# Reading the interface between a minibinder and a bacterial acetyltransferase

The surface this 77-residue minibinder covered on its target, a bacterial acetyltransferase, had three main features: a largely hydrophobic pocket, a stretch of accessible backbone beside a nonpolar patch, and a helix bearing an arginine. All the structures and binding changes described here were computed, not measured.

Target sequence: MSLSVAIRDLHPDEFGALGQLMVDVYRNLPGFPSPDEQPRYYEMLANIGTFTQKPKARVLVAVDDEGQVLGGVVYFGDIAQYGAALTLAMDDASGIRLLAVHPSARGQGIGRQLMDACIQLARESGHRRVVLHTTEAMRVAWDMYERMGFQRVHALDFAQAMLPVFGFQLDLHHA

Starting binder sequence: GESLEDVLQYAKETVKTVGDLQKFFEKYAEKPPKDAKGALEVAKNYYGLGEEVDKVLSETDDPRKALKNLIQMLWQL

Computed backbone of the complex, before any changes:
Amino acid sequence: MSLSVAIRDLHPDEFGALGQLMVDVYRNLPGFPSPDEQPRYYEMLANIGTFTQKPKARVLVAVDDEGQVLGGVVYFGDIAQYGAALTLAMDDASGIRLLAVHPSARGQGIGRQLMDACIQLARESGHRRVVLHTTEAMRVAWDMYERMGFQRVHALDFAQAMLPVFGFQLDLHHA
Amino acid sequence: GESLEDVLQYAKETVKTVGDLQKFFEKYAEKPPKDAKGALEVAKNYYGLGEEVDKVLSETDDPRKALKNLIQMLWQL
């Protein structure tokens, strides 16, 4: 038993730490656009705390016993806040964006714990499905999503610059 | 250029998916400024993207650049 983490809402004094983690994780993905190529995207990542102000949005963190932020994710209980491209009629869905895990903490189930927390929020909201997007630059996360039961939805696909981005959904079961 | 009604009708005929909408905006970002402006109006009035359109238009007078910025804003992980 080597690592104990808590999954919880982001605190305001952690905005900077999570923002830096998001920037560092995404800028180092092979084949993903750089800060010079998409400065607006990275400004959004750096200012991750602003998502806490969106209706029905939650920013979750994984924090160790020493208070270090080891990962984060953004949950959208109002799909209109997920991304304007999804406003094409998905009002029964929750969304998940911006999953990131600190490189030193990978392989310890933190990404799965963050995702499970988001799925629990979606079930509590009464939504029928959860949607997300990923790319081949994030193969570990992609494999995890498939193991969790997420299935491809081709109608959600798009490109970020020249990078193909693939849409997925998870159907939620009623109890 | 194309009339606003022509731009809207083209969008209605060709956009079925999220990716189709992205391609629609990308196509008009390469067209003359009047046509790009029409696509921004369609985004605002038909696709409910008024806040996003207003933001990109606050950043530039060039409809083609505004449309390119809109694309970057909307289609991101």

In the starting model, the binder's last residue, L77, sat in the pocket formed by target F32, H133, T134, T135, M138 and V165, while its backbone hydrogen-bonded to target Y41, R97 and Q160. Next door, binder Q76 lay against target Y41, and binder W75 against target A85 and F158.

The binder's second helix used V18, G19 and Q22 to hydrogen-bond to the target backbone at A155, D157 and A159. Binder E59 formed a salt bridge with target R40, with the binder's positively charged K55 close by.

## Design 1: G19Y/Q76H/L77H

When the binder took on G19Y/Q76H/L77H, its predicted engagement with the target fell far below that of the start. The model found no reliable placement for it. Histidine put a polar ring where leucine had filled the pocket, and tyrosine added bulk where glycine had met the backbone of target D157. Either could have hurt, as could replacing binder Q76 beside target Y41.

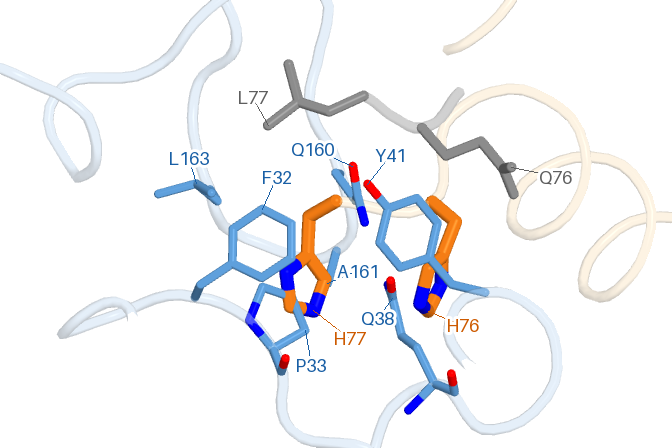
L77H and Q76H overlaid on the earlier pose near target F32, Y41 and Q160, with old side chains gray, new ones orange and target residues blue. Dashes in these pictures mark polar contacts in a single prediction; the description keeps to bonds found in a majority of the models.

## Design 2: M73Y

The thing to know about M73Y is that it greatly weakened the modelled interaction relative to the start. The methionine, on the binder's fifth helix, had only grazed target R40. A rigid aromatic ring may have been too bulky there, although the variant gave no dependable structure in which to check.

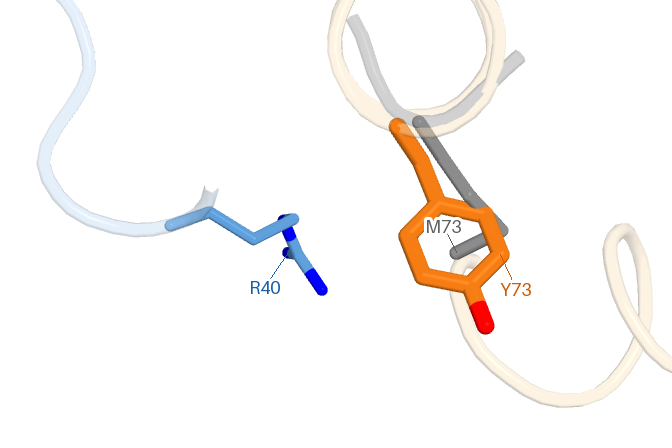
M73Y overlaid on the earlier pose beside target R40.

## Design 3: M73D

In terms of predicted binding, M73D was a large improvement over the start. Aspartate turned methionine's glancing contact with target R40 into a salt bridge, and binder N69 and Q72 now settled against the same arginine. A negative charge probably suited this spot because it complemented R40 and helped seat the surrounding helix. This became the best design so far, and M73D was carried forward.

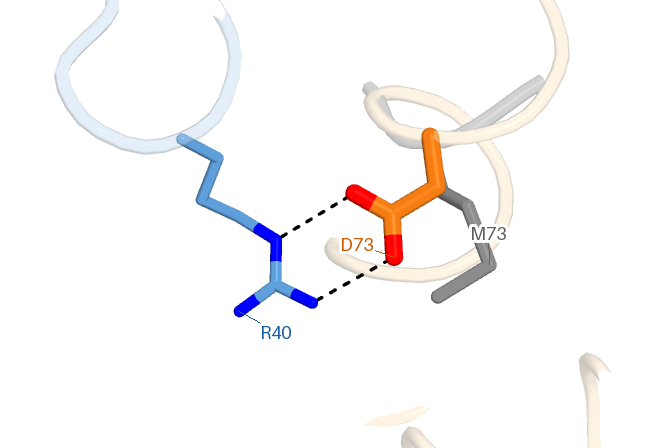
M73D beside target R40.

## Design 4: V56Y/D73W/L77V

With V56Y/D73W/L77V, the binder's expected engagement was severely impaired compared with the best design so far, and its position became uncertain. Tryptophan removed a charge that had paired with target R40, tyrosine enlarged a residue that had just brushed that arginine, and valine shortened the side chain in the pocket. Their effects could not be separated.

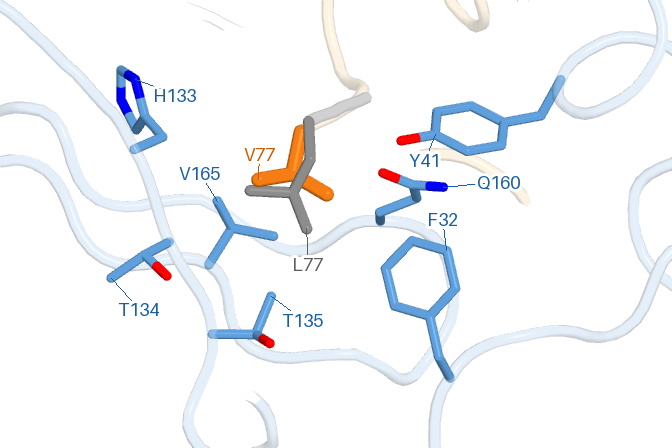
L77V among target F32, H133, T135 and V165.

## Design 5: Q22R

Q22R left the predicted strength of the interaction about where it was. Arginine kept glutamine's hydrogen bond to the backbone of target A159, which may explain the tolerance. It lost the packing against that residue, however, and binder T17 and V18 gave up contacts in the A155–L156 stretch of the target, at no evident cost. The substitution was not kept.

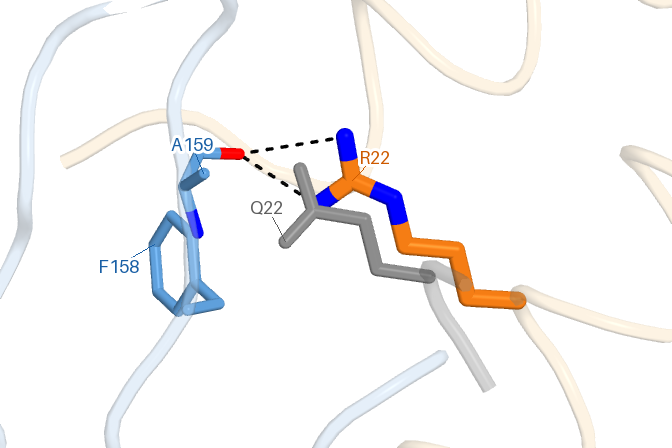
Q22R beside target F158 and A159.

## Design 6: N69Y/D73G/L77V

For computed binding, N69Y/D73G/L77V was a long step backward from the best design so far. No convincing complex emerged. Binder N69 and D73 had both met target R40, and glycine could not supply the salt bridge, besides tending to loosen helices. As in design 4, L77V came paired with the loss of D73, so its own cost remained unknown.

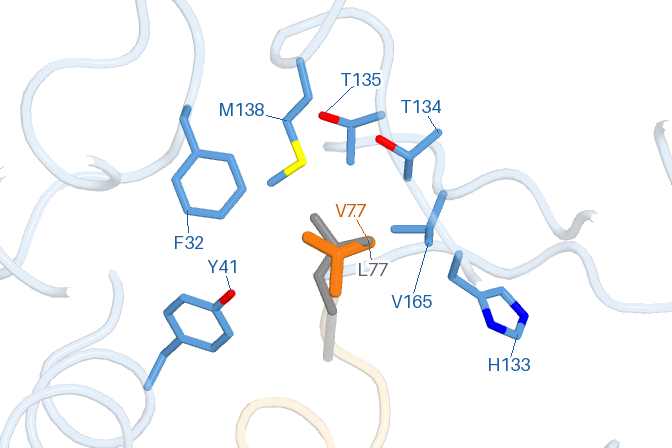
L77V among target F32, T135, M138 and V165.

## Design 7: L49R

Once the binder carried L49R, its modelled engagement dropped sharply, leaving no trustworthy pose. The leucine, on the fourth helix, had rested against target A84 and T87. A long, charged side chain was probably hard to accommodate against these small, uncharged residues. Since it was the only substitution, the loss belonged to this position.

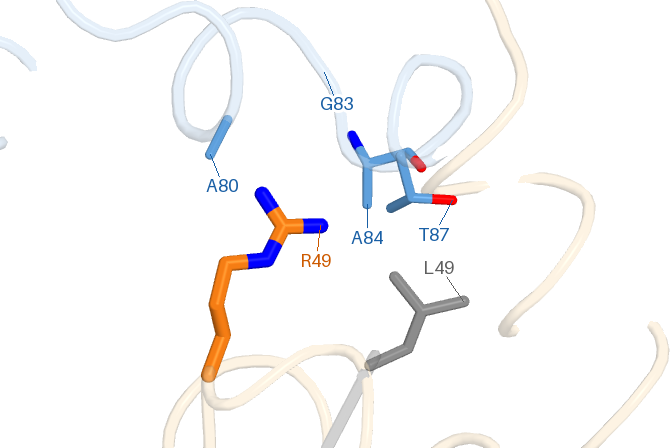
L49R overlaid on the earlier pose near target A80, G83, A84 and T87.

## Design 8: V18A/L74I/Q76K

The main point about V18A/L74I/Q76K is that it made the predicted interaction much weaker. Binder V18 had touched target A85, L86, L156 and F158, binder L74 had met target A84, and binder Q76 had lain against target Y41 and Q160. The new contacts were unresolved. Isoleucine's branching near the backbone may have fitted poorly, or lysine may have been repelled by target R97.

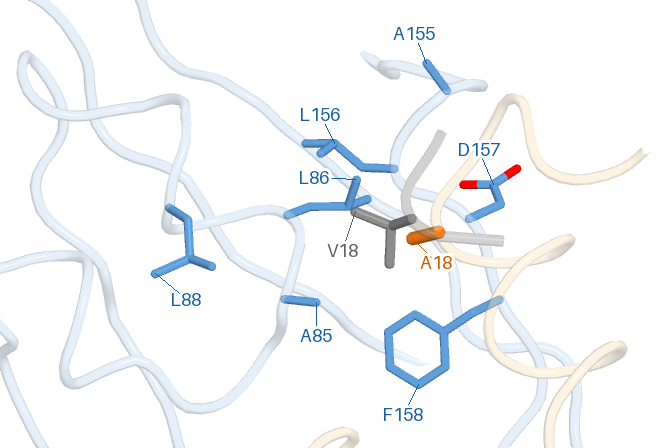
V18A near target A85, L86, L156 and F158.

## Design 9: V18A/N69Y/L77P

In terms of expected binding, V18A/N69Y/L77P fell far behind the best design so far, and the model could not place it with confidence. Proline offered less reach into the pocket than leucine and would constrain a backbone that had bonded to target Y41, R97 and Q160. That was a plausible cause, though the smaller residue at binder position 18 and the larger one beside target R40 may have contributed.

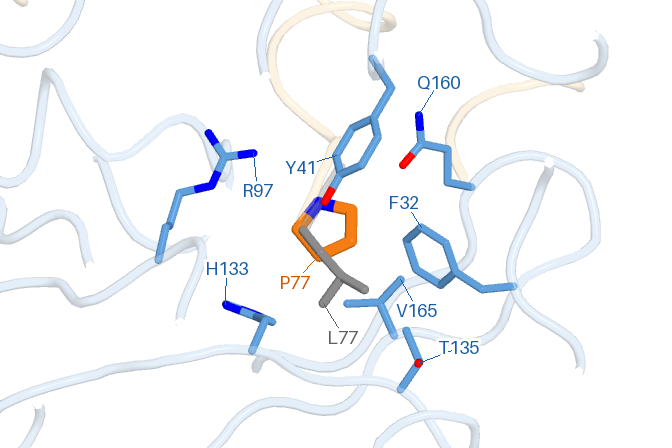
L77P among target F32, Y41, R97 and Q160.

## Design 10: G19K/Y47A/W75V

When the binder took on G19K/Y47A/W75V, its computed engagement was greatly reduced. Alanine hardly reached target L88, where tyrosine had packed, and valine kept tryptophan's contact with target F158 but not A85. Lysine, like the glycine before it, only skimmed target D157. Binder V18 also lost its backbone bond to target A155, while binder L49 and Q72 slipped off target A84 and R40, suggesting a general loosening.

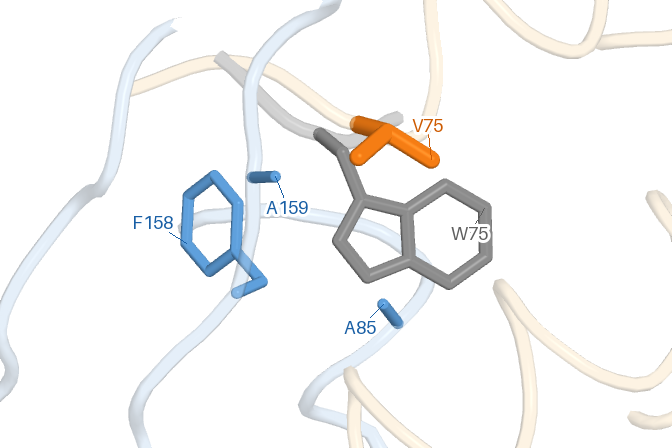
W75V beside target A85, F158 and A159.

## Design 11: Y47F/D73W/Q76R

Y47F/D73W/Q76R severely weakened the modelled interaction and yielded no settled arrangement. Phenylalanine removed only a hydroxyl from the ring that had met target L88. The other substitutions seemed likelier causes: tryptophan gave up the salt bridge to target R40, and arginine added positive charge near target R97.

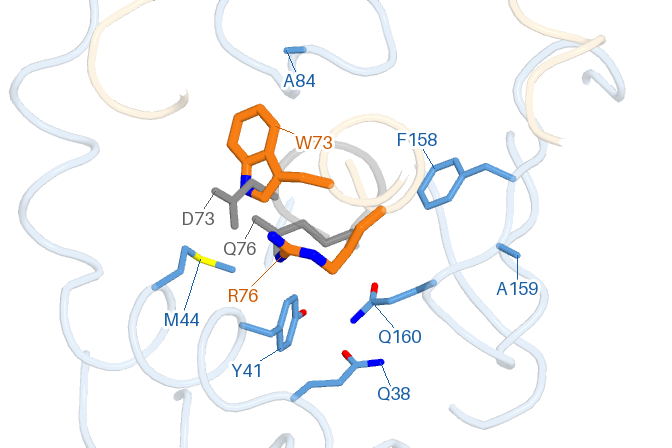
Q76R and D73W overlaid on the earlier pose near target Q38, Y41, M44 and Q160.

## Design 12: L21V/L49R/E59K

For predicted binding, L21V/L49R/E59K was a major setback from the best design so far, with no clear docking position. L49R had already been very costly alone. E59K additionally turned a salt-bridge partner of target R40 into a like charge, while L21V trimmed a side chain that had lightly touched target T87 and L88. Whether those two added to the damage was unclear.

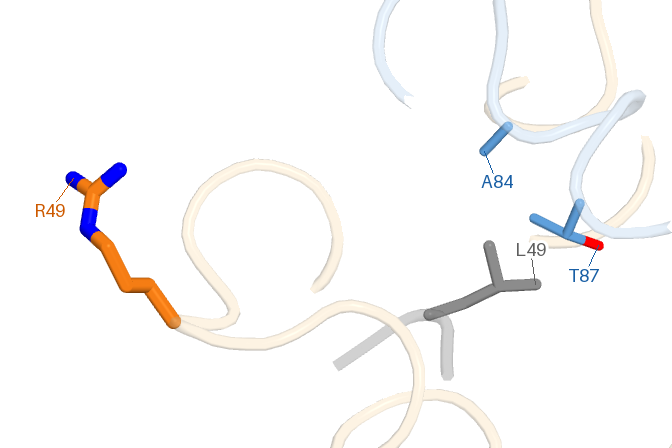
L49R overlaid on the earlier pose beside target A84 and T87.

## Design 13: V18A/L74P/Q76L

With V18A/L74P/Q76L, the binder was expected to engage the target far less well. Its contacts could not be read reliably. Proline lacks the backbone hydrogen that a helix needs, so it may have distorted the fifth helix where leucine had met target A84. Q76L also removed a polar group beside target Y41 and Q160, and V18A reduced the nonpolar surface on offer.

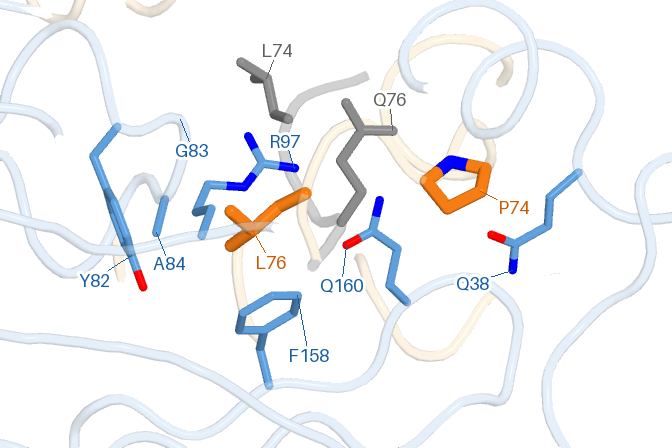
Q76L and L74P near target A84, R97, F158 and Q160.

## Design 14: E52Y/E59A/L77D

The thing to know about E52Y/E59A/L77D is that it sharply weakened the computed interaction, leaving the binding geometry in doubt. Binder E52 had made no consistent target contact, but E59A removed a salt bridge to target R40. Aspartate at binder position 77 would have had to shed water to enter a mostly hydrophobic pocket, probably at a steep price.

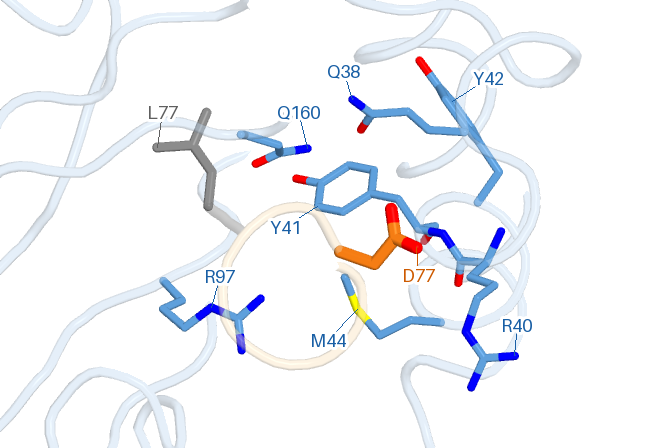
L77D overlaid on the earlier pose near target R40, Y41, R97 and Q160.

## Design 15: V18A/Q76F/L77P

In terms of modelled binding, V18A/Q76F/L77P was a large step down from the best design so far. Phenylalanine reached further than glutamine, adding target F32, P33, Q38 and L163, and its backbone bonded to target R97. Binder Q72 also gained a hydrogen bond to target Q38.

Proline, however, lost leucine's packing against target H133 and T134 and its backbone bonds to target R97 and Q160. Alanine only grazed target A155 and L156. Extra contacts around the pocket apparently could not make up for these losses.

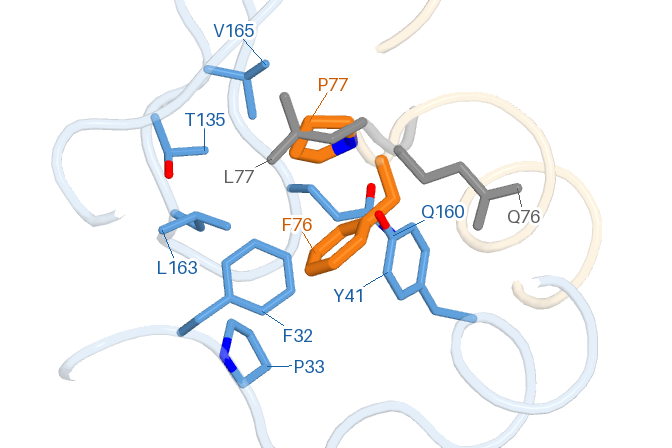
L77P and Q76F among target F32, P33, Y41, L163 and V165.

## Design 16: D73E

When the binder took on D73E, its predicted engagement was impaired, although less drastically than in the earlier losses. Glutamate formed a salt bridge with target R40 just as aspartate had, so the contacts did not explain the difference. The longer, more flexible side chain may have been harder to hold in place.

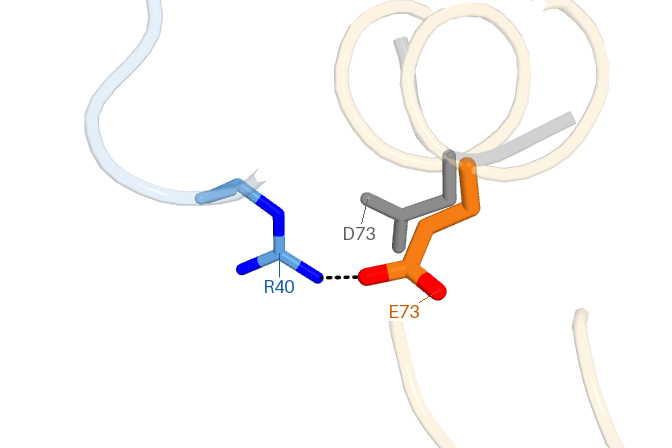
D73E beside target R40.

## Design 17: Q72K/D73E/L74V

Q72K/D73E/L74V made the expected interaction far weaker, with no well-defined complex. Alongside D73E, already unfavorable alone, it placed a positive charge where glutamine had rested on target R40. It also swapped the leucine against target A84 for valine, a shorter residue less suited to helices. Either could have deepened the loss.

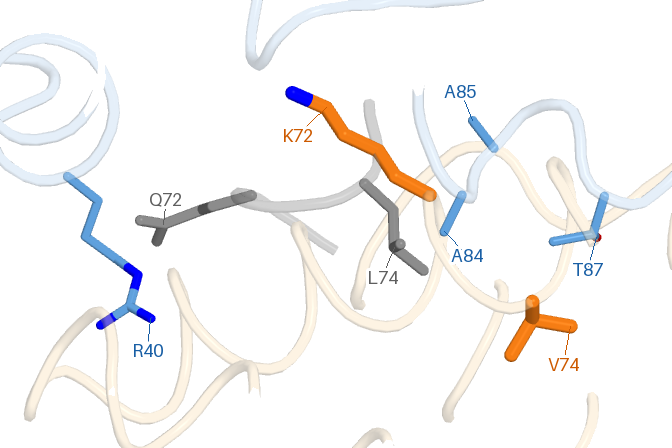
L74V and Q72K overlaid on the earlier pose near target R40, A84, A85 and T87.

## Design 18: V18A/Q72E/W75F

In terms of predicted binding, V18A/Q72E/W75F was an improvement over the best design so far. Alanine kept valine's backbone bond to target A155 and its packing against L156, but let go of target A85, L86 and F158. Phenylalanine stayed on target F158 while losing A85, and binder Q76 gained a hydrogen bond to target R97.

Glutamate lay against target R40 as glutamine had. No salt bridge appeared, though its charge may still have helped. All three substitutions were kept, and none could be credited individually. V18A's presence here showed that its four earlier appearances in poor designs had not ruled it out.

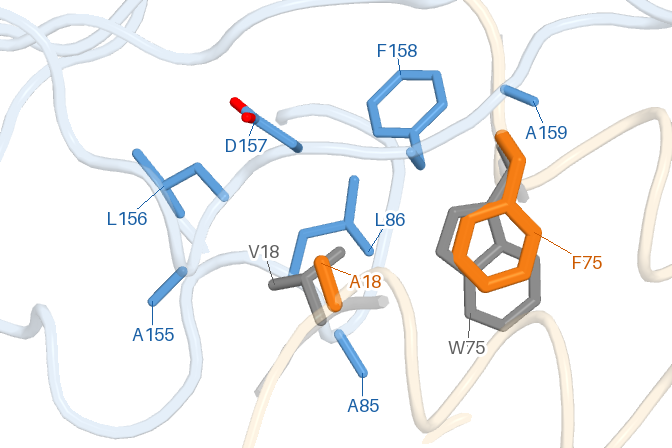
V18A and W75F near target A85, A155, L156 and F158.

## What this target wants from a binder

Design 18 was the best overall. It carried V18A/Q72E/M73D/W75F relative to the start, was predicted to bind far better, and had a confidently modelled interface.

Final binder sequence: GESLEDVLQYAKETVKTAGDLQKFFEKYAEKPPKDAKGALEVAKNYYGLGEEVDKVLSETDDPRKALKNLIEDLFQL

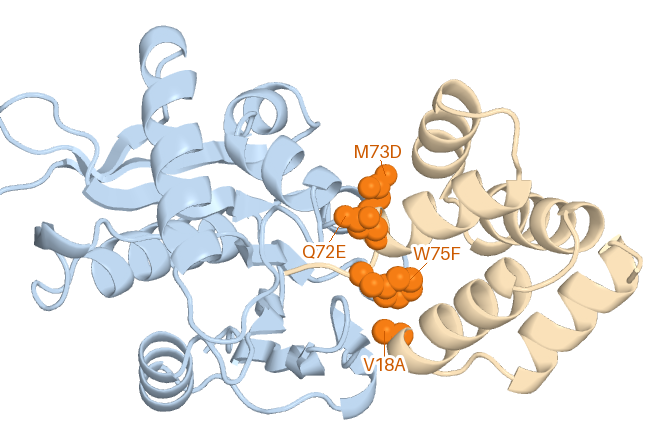
The whole final complex, with the target pale blue, the binder pale orange and the side chains that differ from the start as orange spheres.

The predictions most clearly favored negative charge around target R40. Aspartate at binder position 73 gave the only gain traceable to one substitution, outperforming methionine, tyrosine and even glutamate. Binder E59 supplied another salt bridge, with N69 and E72 packed alongside.

At the pocket, the favored designs kept binder L77, with its hydrophobic side chain inside and its backbone hydrogen-bonded, next to a neutral, polar Q76. Every replacement of either fared badly, though always in company with other substitutions. Elsewhere, the better binders had L49 and L74 near target A84, Y47 against target L88, and an aromatic residue at position 75 against target F158. Along target A155 to A159, the best design made hydrogen bonds through the backbones of its small A18 and G19 and through Q22, where arginine was also tolerated.

The predictions argued directly against arginine at binder position 49 and tyrosine at 73. More tentatively, from combined substitutions, they favored avoiding positive charge at 59, 72 and 76, proline at 74 or 77, and a shorter or polar side chain in place of L77.